The target is phosphoglycerate mutase from the Parcubacteria group.

Target sequence: MKIYVVRHGLTEFNKKNLINGANKDFLVPEGKEQARATALLLPNTIKRIYSSSFLRAKQTAEIFNEKLKVLLTFHDELQEVNFGDLQGTPYLKEYRTKHINMDYDWRPSGESVENVKKRVLKILEIIERENKSEEALIVAHGGIIRMMHWLEFNEPMGAIENASVHSFNLNKILRKV

Starting binder sequence: SKEELEELFEIFKKSLHRRYARFAKRIEKNDKLDPDERIRLANEYLAFTQKILRAMQEIIDQQ

Predicted structure:
């Protein structure tokens, strides 16, 4: 089963290089334009959209669904990594390195990589069960895409641009667990 | 001035985003590209755009 995953469009925190987290961050006009452009490239074989419940992902998913016109649902399990007390502060290079290497642990105020792995596998199992042989779209965040890449390929992933599209083999991800 | 440079770069930033929209329309209409090829080209374009935006911000930050 092939699954598409898109990182939400550009937000104000992205422009300022601030760590996202709160559900208050939203798409800037450029981010909406990115999402509209990316929507043109999404295959019509997509039959369902699963989105992070954060506003920036919700807005992106709603733009995609203007074209796709399929069932759209929202899921907390697809939220960005919780950075805890670091949310809203500058995104330092050392933090990015920990996320690239899948070696972060922001507890007790945030999440570890193991926390994120568990919730990602949970939602992917639900998606696989609900969409058997049909293709689905996930609208989420860089941390979620990076986790899915790690689960399928066991290797780091570089920069993940706003509105970029990625694809994964859900059967490979779930059988490796 | 920093303010003049910021205003100029905002104009260019808007143009870059508009150019992505035009690019996406062009590759959507190209029947020789399958969905994965379209996605790969779009991602390369987005990455290139971000490199330019980052360079502009570095110039602003040096002012």
């Amino acid at each position: 089963m092939k699954i598409y995953v898109v990182r939400h469009g550009l937000t104000e925190f992205n422009k300022k290089n601030l760590i996202n987290g709160a559900n208050k961050d939203f798409l800037v006009p450029e981010g909406k334009e990115q999402a509209r452009a990316t929507a043109l490239l999404l295959p019509n074989t997509i039959k369902r959209i699963y989105s992070s419940s954060f506003l920036r992902a919700k807005q992106t998913a709603e733009i995609f669904n203007e074209k796709l016109k399929v069932l759209l649902t929202f899921h907390d399990e697809l939220q960005e990594v919780n950075f805890g007390d670091l949310q809203g502060t500058p995104y330092l290079k050392e933090y990015r390195t920990k996320h690239i290497n899948m070696d972060y642990d922001w507890r007790p105020s945030g999440e570890s990589v193991e926390n994120v792995k568990k919730r990602v596998l949970k939602i992917l199992e639900i998606i696989e069960r609900e969409n058997k042989s049909e293709e689905a779209l996930i609208v989420a965040h860089g941390g979620i895409i990076r986790m899915m890449h790690w689960l399928e390929f066991n290797e780091p992933m570089g920069a993940i641009e706003n509105a970029s599209v990625h694809s994964f083999n859900l059967n490979k991800i779930l059988r490796k667990v | 001035s920093k303010e003049e440079l910021e205003e100029l770069f905002e104009i260019f930033k808007k143009s870059l985003h508009r150019r992505y929209a035009r690019f996406a329309k062009r590759i959507e209409k190209n029947d020789k590209l399958d969905p994965d090829e379209r996605i790969r080209l779009a991602n390369e374009y987005l990455a290139f755009t971000q490199k330019i935006l980052r360079a502009m911000q570095e110039i602003i930050d040096q002012q």

Every structure and binding outcome here comes from a prediction model, and none has been measured.

The first design mutates the starting binder with Tyr20Gln, Ala21Leu, Glu28Gln and Leu46Pro. On the binder's first helix, Tyr20 lies against the target's Gln34 and Ala37 and hydrogen-bonds to its Thr38, while Ala21 grazes target Ala37 and Glu28 meets target Leu40. On the second helix, Leu46 rests on the target's Glu161 and Ser164. Predicted binding is much weaker, and the model cannot place the binder with confidence. Losing the aromatic ring and putting proline inside a helix are both plausible causes.

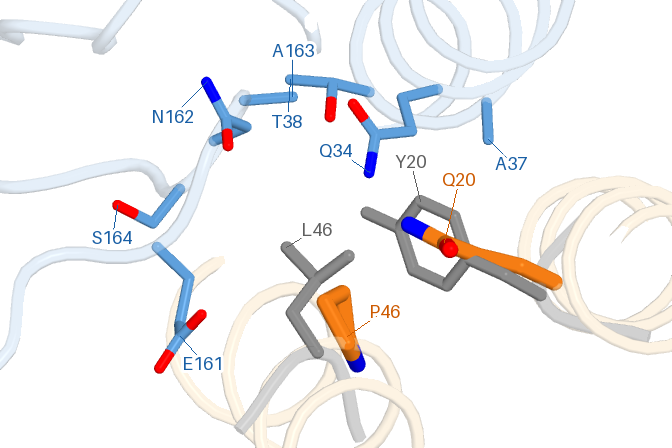
Tyr20Gln and Leu46Pro near target Thr38 and Glu161, with old side chains in gray, new ones in orange and target residues in blue. The close-ups each come from a single predicted structure, whose polar contacts are dashed; the discussion ignores those that don't recur across predictions.

The starting binder remains the working design, and now receives Tyr20Phe, Glu28Gln, Asn43Thr and Leu46Glu. Asn43, on the second helix, touches the target's Ser164 and hydrogen-bonds to the backbone of its Val165. This set is predicted to destabilize the complex severely, leaving no reliable pose. Phenylalanine lacks tyrosine's hydrogen-bonding hydroxyl, and Glu46 would bring a negative charge close to the target's Glu161.

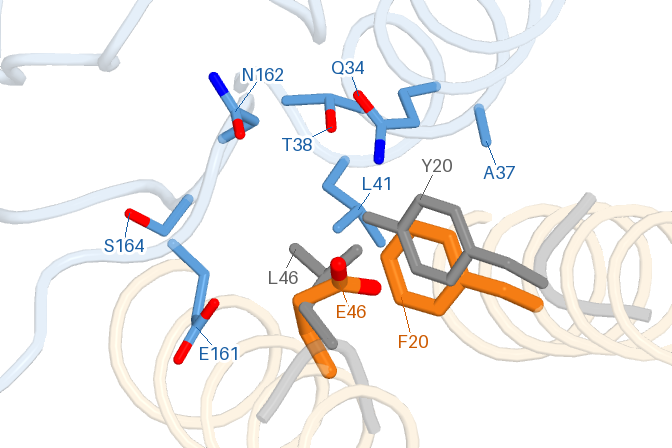
Tyr20Phe and Leu46Glu beside target Gln34, Thr38 and Glu161.

Next come Arg18Met, Tyr20Arg, Ala24Leu and Asp36Ser. Arg18 only brushes the target's Glu33, Ala24 sits against its Ala37 and Leu41, and Asp36 forms a salt bridge with its Lys2. Predicted affinity is far lower, with no dependable placement. Serine cannot make the salt bridge, and leucine may be too large for the space alanine filled.

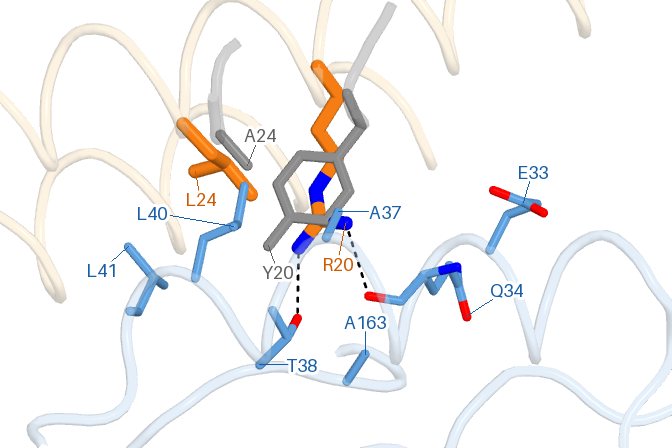
Tyr20Arg and Ala24Leu facing target Ala37, Thr38 and Leu41.

Another design combines Tyr20Trp, Ile27Val, Ile39Thr and Asn43Met. Ile27 leans on the target's Leu41, and Ile39 on the strand residues Tyr4 and Val165 of the target. Predicted binding is much weaker and the pose uncertain. Shortening both isoleucines probably sacrifices hydrophobic contact, and methionine cannot replace the hydrogen bond of asparagine's amide.

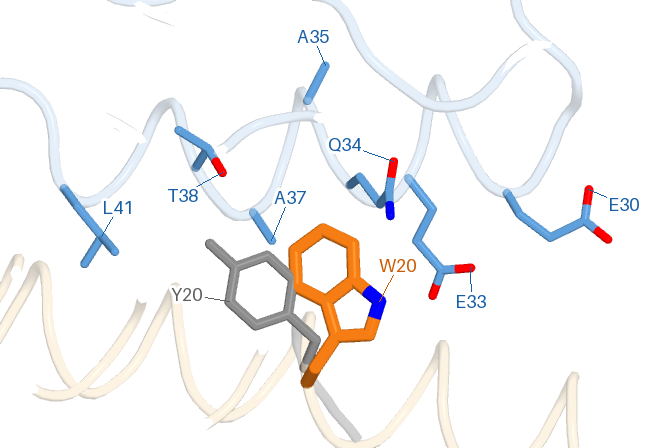
Tyr20Trp, overlaid on the earlier pose, near target Gln34, Ala37 and Thr38.

With Glu28Ile, Arg38Leu, Asn43Trp and Ala47Arg, attention moves mostly to the second helix. Arg38 and Ala47 have only glancing contact with the target's Leu41 and Glu161, respectively, while Asn43 bonds to its backbone. The mutations are predicted to destabilize the complex greatly, and no credible arrangement emerges. Tryptophan may simply not fit where asparagine approaches the target's strand.

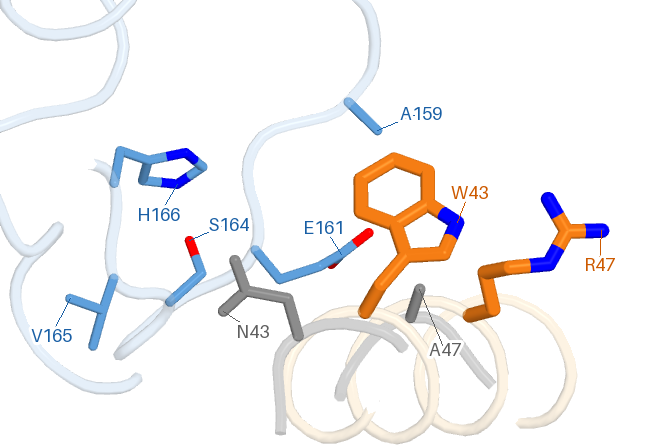
Asn43Trp and Ala47Arg, overlaid on the earlier pose, near target Glu161, Ser164 and Val165.

Tyr20Phe returns alongside Ala21Val, Asp36Thr and Asn43Val. The original residues reach the target's Thr38, Ala37, Lys2 and Val165, in that order. Predicted affinity drops sharply, and the binder has no well-defined position. The side chains change little in size, but the groups that hydrogen-bond to the target and pair with its lysine all vanish together, which could explain the loss.

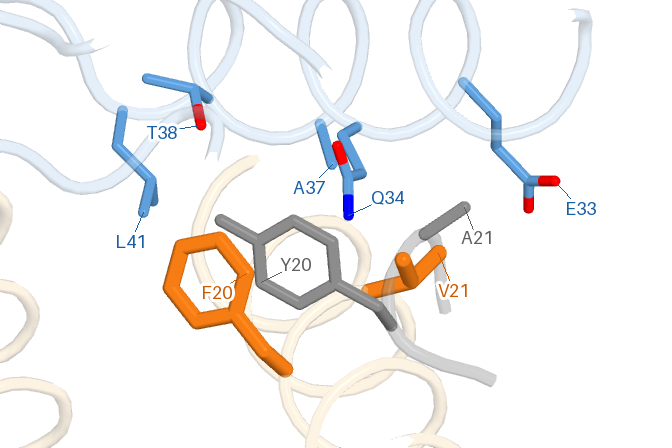
Tyr20Phe and Ala21Val opposite target Glu33, Ala37 and Thr38.

The next design carries Pro35Asn, Asp36Glu, Arg38Lys and Arg54Asp, all on the second helix. Pro35 rests against the target's Pro43, Asp36 pairs with its Lys2, Arg38 skims its Leu41, and Arg54 has no lasting contact. Predicted binding is stronger, and this becomes the working design. Glu36 keeps the salt bridge, Lys38 still skims the target and Asp54 stays clear of it. Asn35 only grazes target Pro43, and Ala24 loses target Leu41. These contacts don't explain the gain, though glutamate's longer reach might suit the salt bridge.

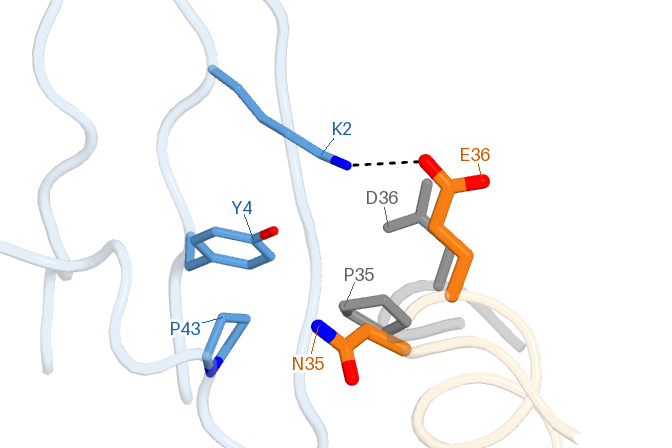
Asp36Glu and Pro35Asn near target Lys2, Tyr4 and Pro43.

Onto this new background go Glu10Trp, Lys25Val, Glu28His and Leu46Ile. Glu10 sits near the like charge of the target's Glu30, Lys25 touches its Leu40, Glu28 now touches its Leu40 and Leu41, and Leu46 spans its Glu161 and Ser164. Predicted affinity is lower. His28 gains a hydrogen bond to the backbone of target Leu40, but Val25 hardly reaches that residue, Trp10 finds no partner, and Ile46 loses target Ser164. The lost packing may outweigh the new bond.

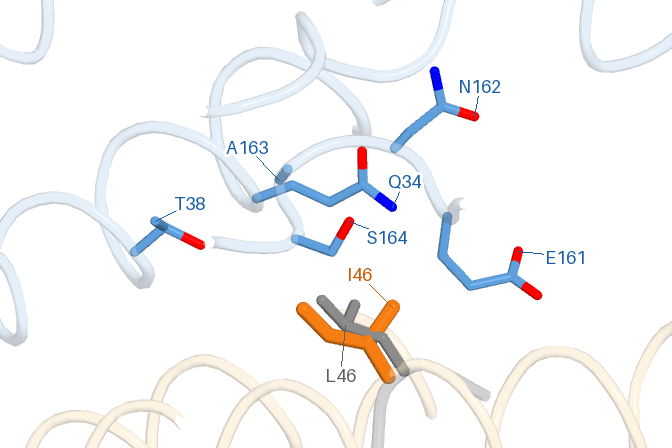
Leu46Ile beside target Glu161 and Ser164.

Glu10Asp, Ala24Val, Lys25Glu and Ile27Leu all fall on the first helix. The old residues neighbor the target's Glu30, Ala37, Leu40 and Leu41, respectively. Predicted binding is essentially unchanged, so the working design stays. Val24 spreads across the target's Ala37, Leu40 and Leu41, while Glu25 nearly lets go of the target, Leu27 does so entirely, and Asp10 brushes target Lys15. Gains and losses may be cancelling.

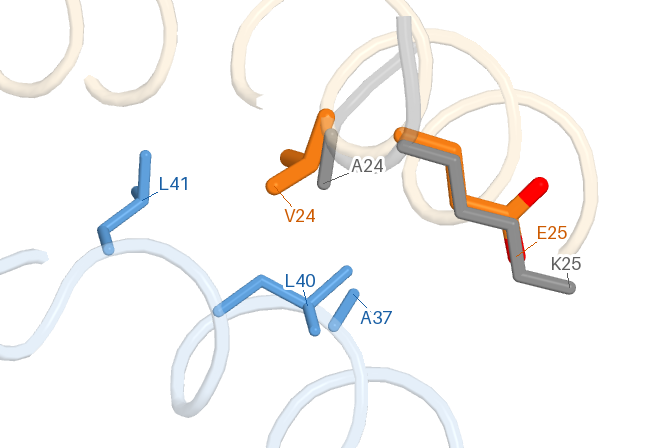
Ala24Val and Lys25Glu facing target Ala37, Leu40 and Leu41.

The following design makes Ile27Val, Glu28Leu, Glu36Asp and Leu46Val. Ile27 and Glu28 cover the target's Leu40 and Leu41 between them, Glu36 pairs with its Lys2, and Leu46 meets its Glu161 and Ser164. The complex is predicted to be far less stable, with no trustworthy pose. Aspartate made the salt bridge in the starting binder, so the shorter valines and the loss of Glu28 are likelier suspects.

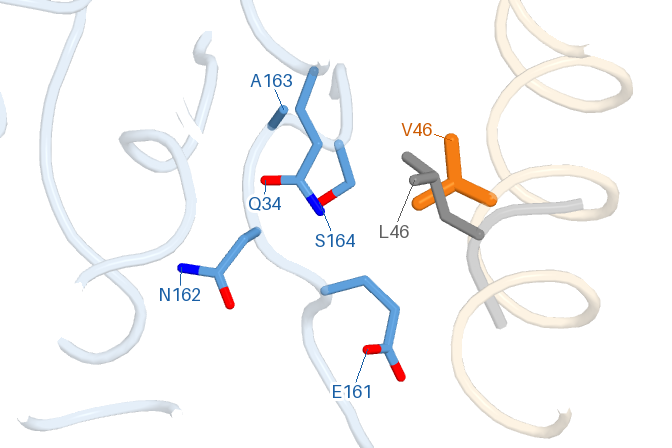
Leu46Val near target Glu161 and Ser164.

Now consider Glu10Asp, Tyr20Asn, Ala21His and Ile39Leu. Glu10 is near the target's Glu30, Tyr20 bonds to its Thr38, Ala21 grazes its Glu33 and Ala37, and Ile39 touches its Tyr4 and Val165. Predicted binding is much weaker. His21 firms up alanine's contacts, Leu39 adds target Leu41, and Asp10 remains near the like charge. Asn20, however, loses the hydrogen bond and only brushes target Ala37, suggesting that packing elsewhere cannot make up for the tyrosine.

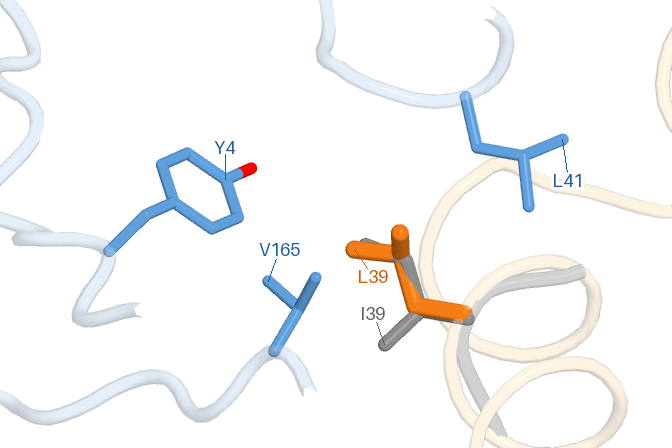
Ile39Leu among target Tyr4, Leu41 and Val165.

Glu10Arg, Ala21Met, Glu28Asp and Leu46Phe replace residues near the target's Glu30, Ala37, Leu40 and Ser164, respectively. Predicted affinity is far lower. Arg10 finds no steady partner despite its reversed charge, Met21 touches target Ala37, and Asp28 loses target Leu41, which Ala24 regains. Phe46 adds target Ala163, but nearby Asn43 slips off target Ser164. The larger ring may be nudging the second helix out of place.

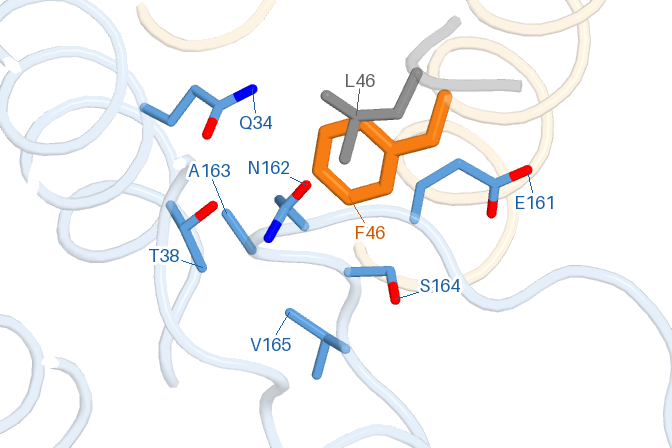
Leu46Phe against target Glu161, Ala163 and Ser164.

In the next design the mutations are Tyr20His, Glu28Ser, Asn35Asp and Leu46Ala. Tyr20 and Glu28 lie along the target helix that runs past Gln34 and Leu41, Asn35 skims target Pro43, and Leu46 bridges target Glu161 and Ser164. They are predicted to destabilize the complex heavily. Asp35 sits more firmly on the proline, but His20 loses steady contact, Ser28 loses target Leu41, and Ala46 loses target Ser164. The smaller side chains probably leave the interface underfilled.

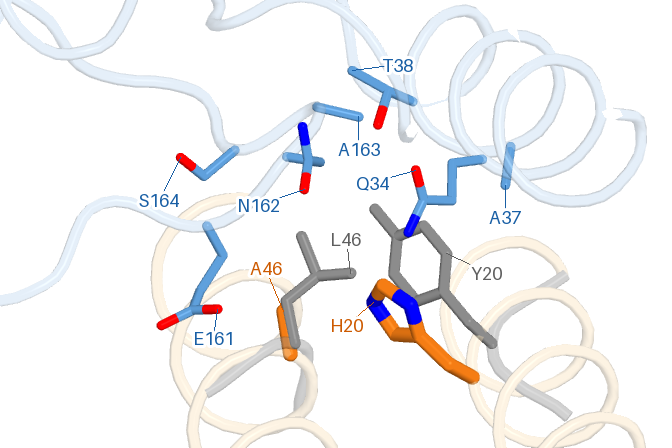
Leu46Ala and Tyr20His near target Gln34, Thr38 and Glu161.

Glu10Arg is then tried with Ala24Arg, Asn43Tyr and Ala47Leu. Glu10 lies near the target's Glu30, Ala24 touches its Ala37, Asn43 bonds to its Val165 backbone, and Ala47 grazes its Glu161. Predicted binding is much weaker, and the model settles on no pose. Arginine at position 24 would push a long, charged side chain into a hydrophobic patch, and tyrosine may crowd the target's strand.

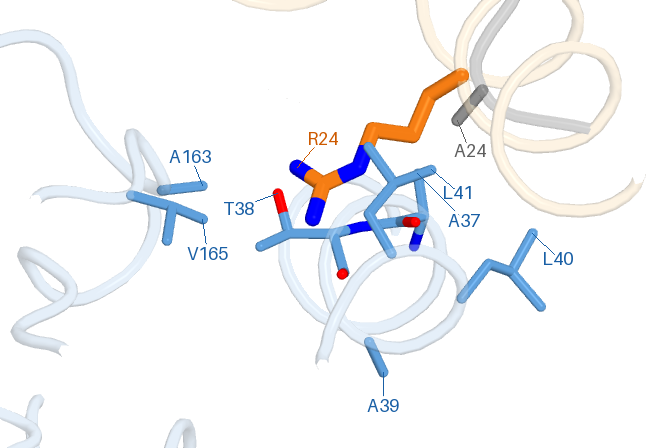
Ala24Arg, overlaid on the earlier pose, near target Ala37, Leu40 and Leu41.

Another combination is Arg18Gln, Ala21Leu, Ala24Leu and Leu46Glu. Arg18 and the two alanines face the target's Glu33 and Ala37, while Leu46 rests on its Glu161 and Ser164. Predicted affinity falls steeply, with the binder's placement in doubt. The two leucines could hold the first helix away from the target, and Glu46 again risks repulsion from target Glu161.

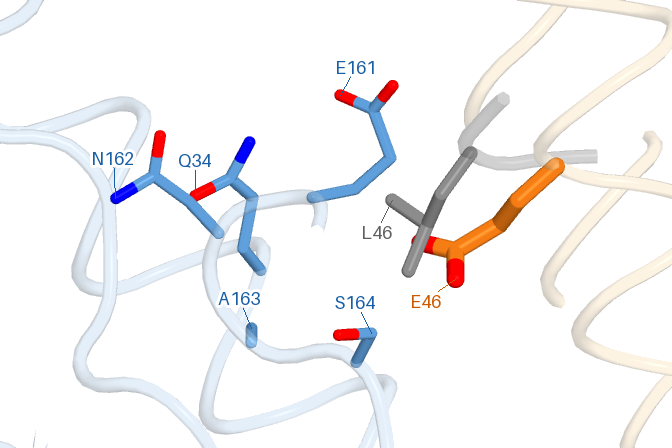
Leu46Glu beside target Glu161, Asn162 and Ser164.

Lys14Arg, Asn43Leu, Leu46Tyr and Ala47Lys come next. Lys14 brushes the target's Glu30, and the other three line its stretch from Glu161 to Val165. The complex is predicted to be much less stable. Tyr46 adds target Ala163 and a hydrogen bond to the backbone of target Asn162, yet Leu43 gives up asparagine's contacts and touches target His166 instead. Arg14 and Lys47 find no partners, and Tyr20 loses target Gln34, though Ala24 regains target Leu41. The new backbone bond seems a poor trade for the old one.

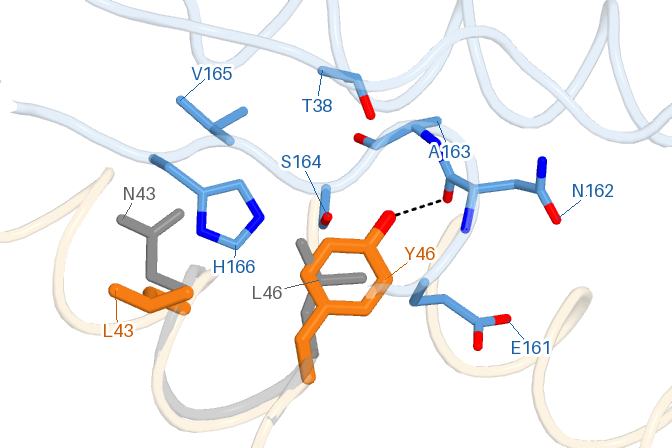
Leu46Tyr and Asn43Leu near target Asn162, Val165 and His166, with the earlier binder overlaid on the new pose.

A further design brings Tyr20Leu, Asn35Ile, Asn43Tyr and Ala47His. Tyr20 and Asn43 hydrogen-bond to the target's Thr38 and Val165, whereas Asn35 and Ala47 only skim its Pro43 and Glu161. Predicted binding is far weaker, without a convincing pose. Replacing the hydrogen-bonding residue on each helix at once is a likely reason.

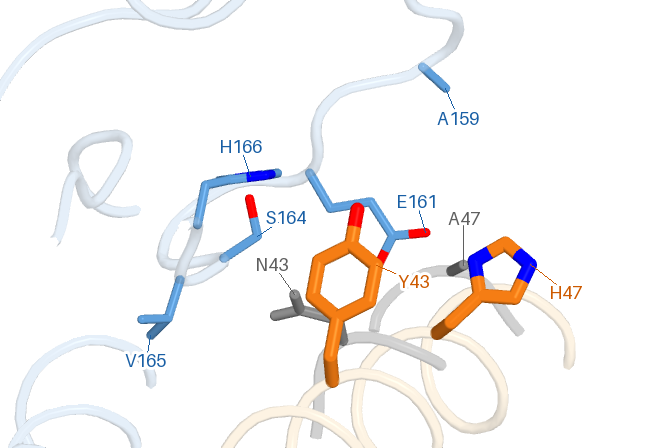
Asn43Tyr and Ala47His near target Glu161, Ser164 and Val165.

Ala24Trp, Ile27Met, Asn35Leu and Lys38Val leave those two residues in place. Ala24 meets the target's Ala37 and Ile27 its Leu41, while Asn35 and Lys38 lightly touch its Pro43 and Leu41. Predicted affinity is much lower, and the binder cannot be placed reliably. Like leucine and arginine before it, tryptophan is probably too bulky for position 24.

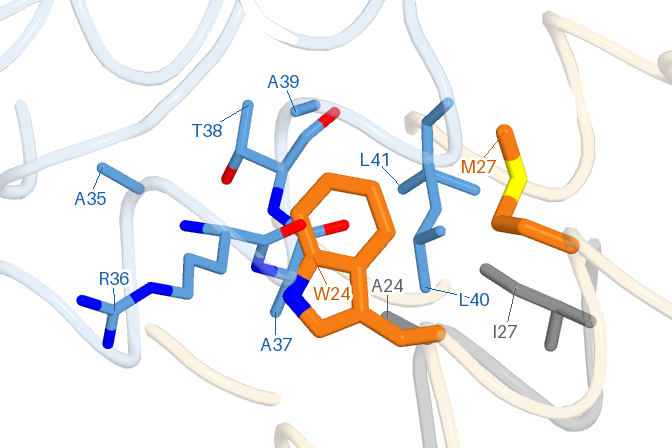
Ala24Trp and Ile27Met, overlaid on the earlier pose, facing target Ala37, Leu40 and Leu41.

The first helix then receives Lys13Ile, His17Thr, Ala21Val and Ala24Val. Lys13 has no stable contact, His17 touches the target's Glu30, Ala21 grazes its Glu33 and Ala37, and Ala24 touches its Ala37. These mutations are predicted to stabilize the complex, and they are kept. Ile13 lies against target Lys15 and Glu30, Thr17 against target Glu30 and Glu33, Val21 against target Glu33 and Ala37, and Val24 against target Ala37, Leu40 and Leu41.

Elsewhere, Lys14 settles onto target Glu30, Glu10 trades that like-charged neighbor for target Glu12, and Lys25 and Ile27 lose their contacts. Compact, branched side chains appear to form a close-fitting ridge along the target's helix. No single mutation can take the credit, since both valines also appeared in designs that brought no gain.

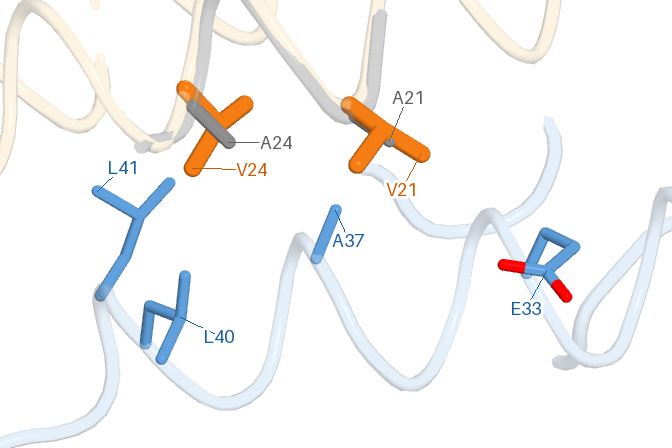
Ala24Val and Ala21Val against target Glu33, Ala37, Leu40 and Leu41.

This is the best design overall, with a confidently modelled interface and stronger predicted binding than the start. It carries Lys13Ile, His17Thr, Ala21Val and Ala24Val on top of Pro35Asn, Asp36Glu, Arg38Lys and Arg54Asp.

Final binder sequence: SKEELEELFEIFIKSLTRRYVRFVKRIEKNDKLDNEEKIRLANEYLAFTQKILDAMQEIIDQQ

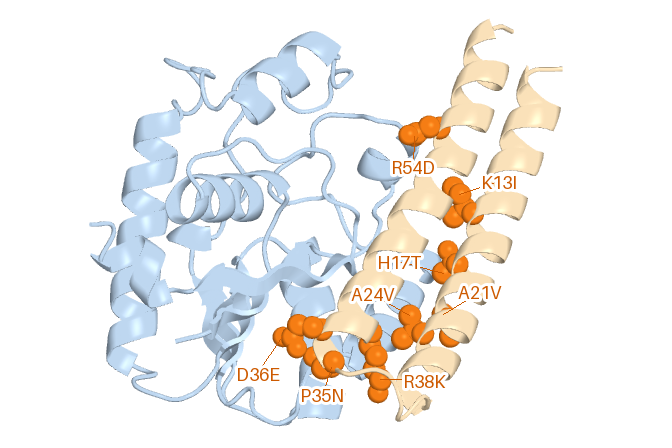
The final complex, with the target in pale blue, the binder in pale orange and side chains that differ from the start as orange spheres.

For this target, the predictions favor a first helix that fits closely along the surface from Glu30 to Leu41. That means compact, branched side chains at binder positions 13, 17, 21 and 24, with Tyr20 hydrogen-bonding to target Thr38. On the second helix, they favor Asn43 for the backbone of target Val165, Leu46 against target Glu161 and Ser164, a hydrophobic residue at 39, and an acidic one at 36 for target Lys2. In the best design, Glu10 also pairs with target Lys15, Glu28 touches target Leu40, and Gln50 touches target Glu161.

The predictions disfavor anything larger than valine at position 24, and every design that replaced Tyr20, Asn43 or Leu46 fared worse. Because mutations always came in groups, these preferences are inferences, but they point toward keeping those three residues and filling the gaps around them with modestly sized side chains.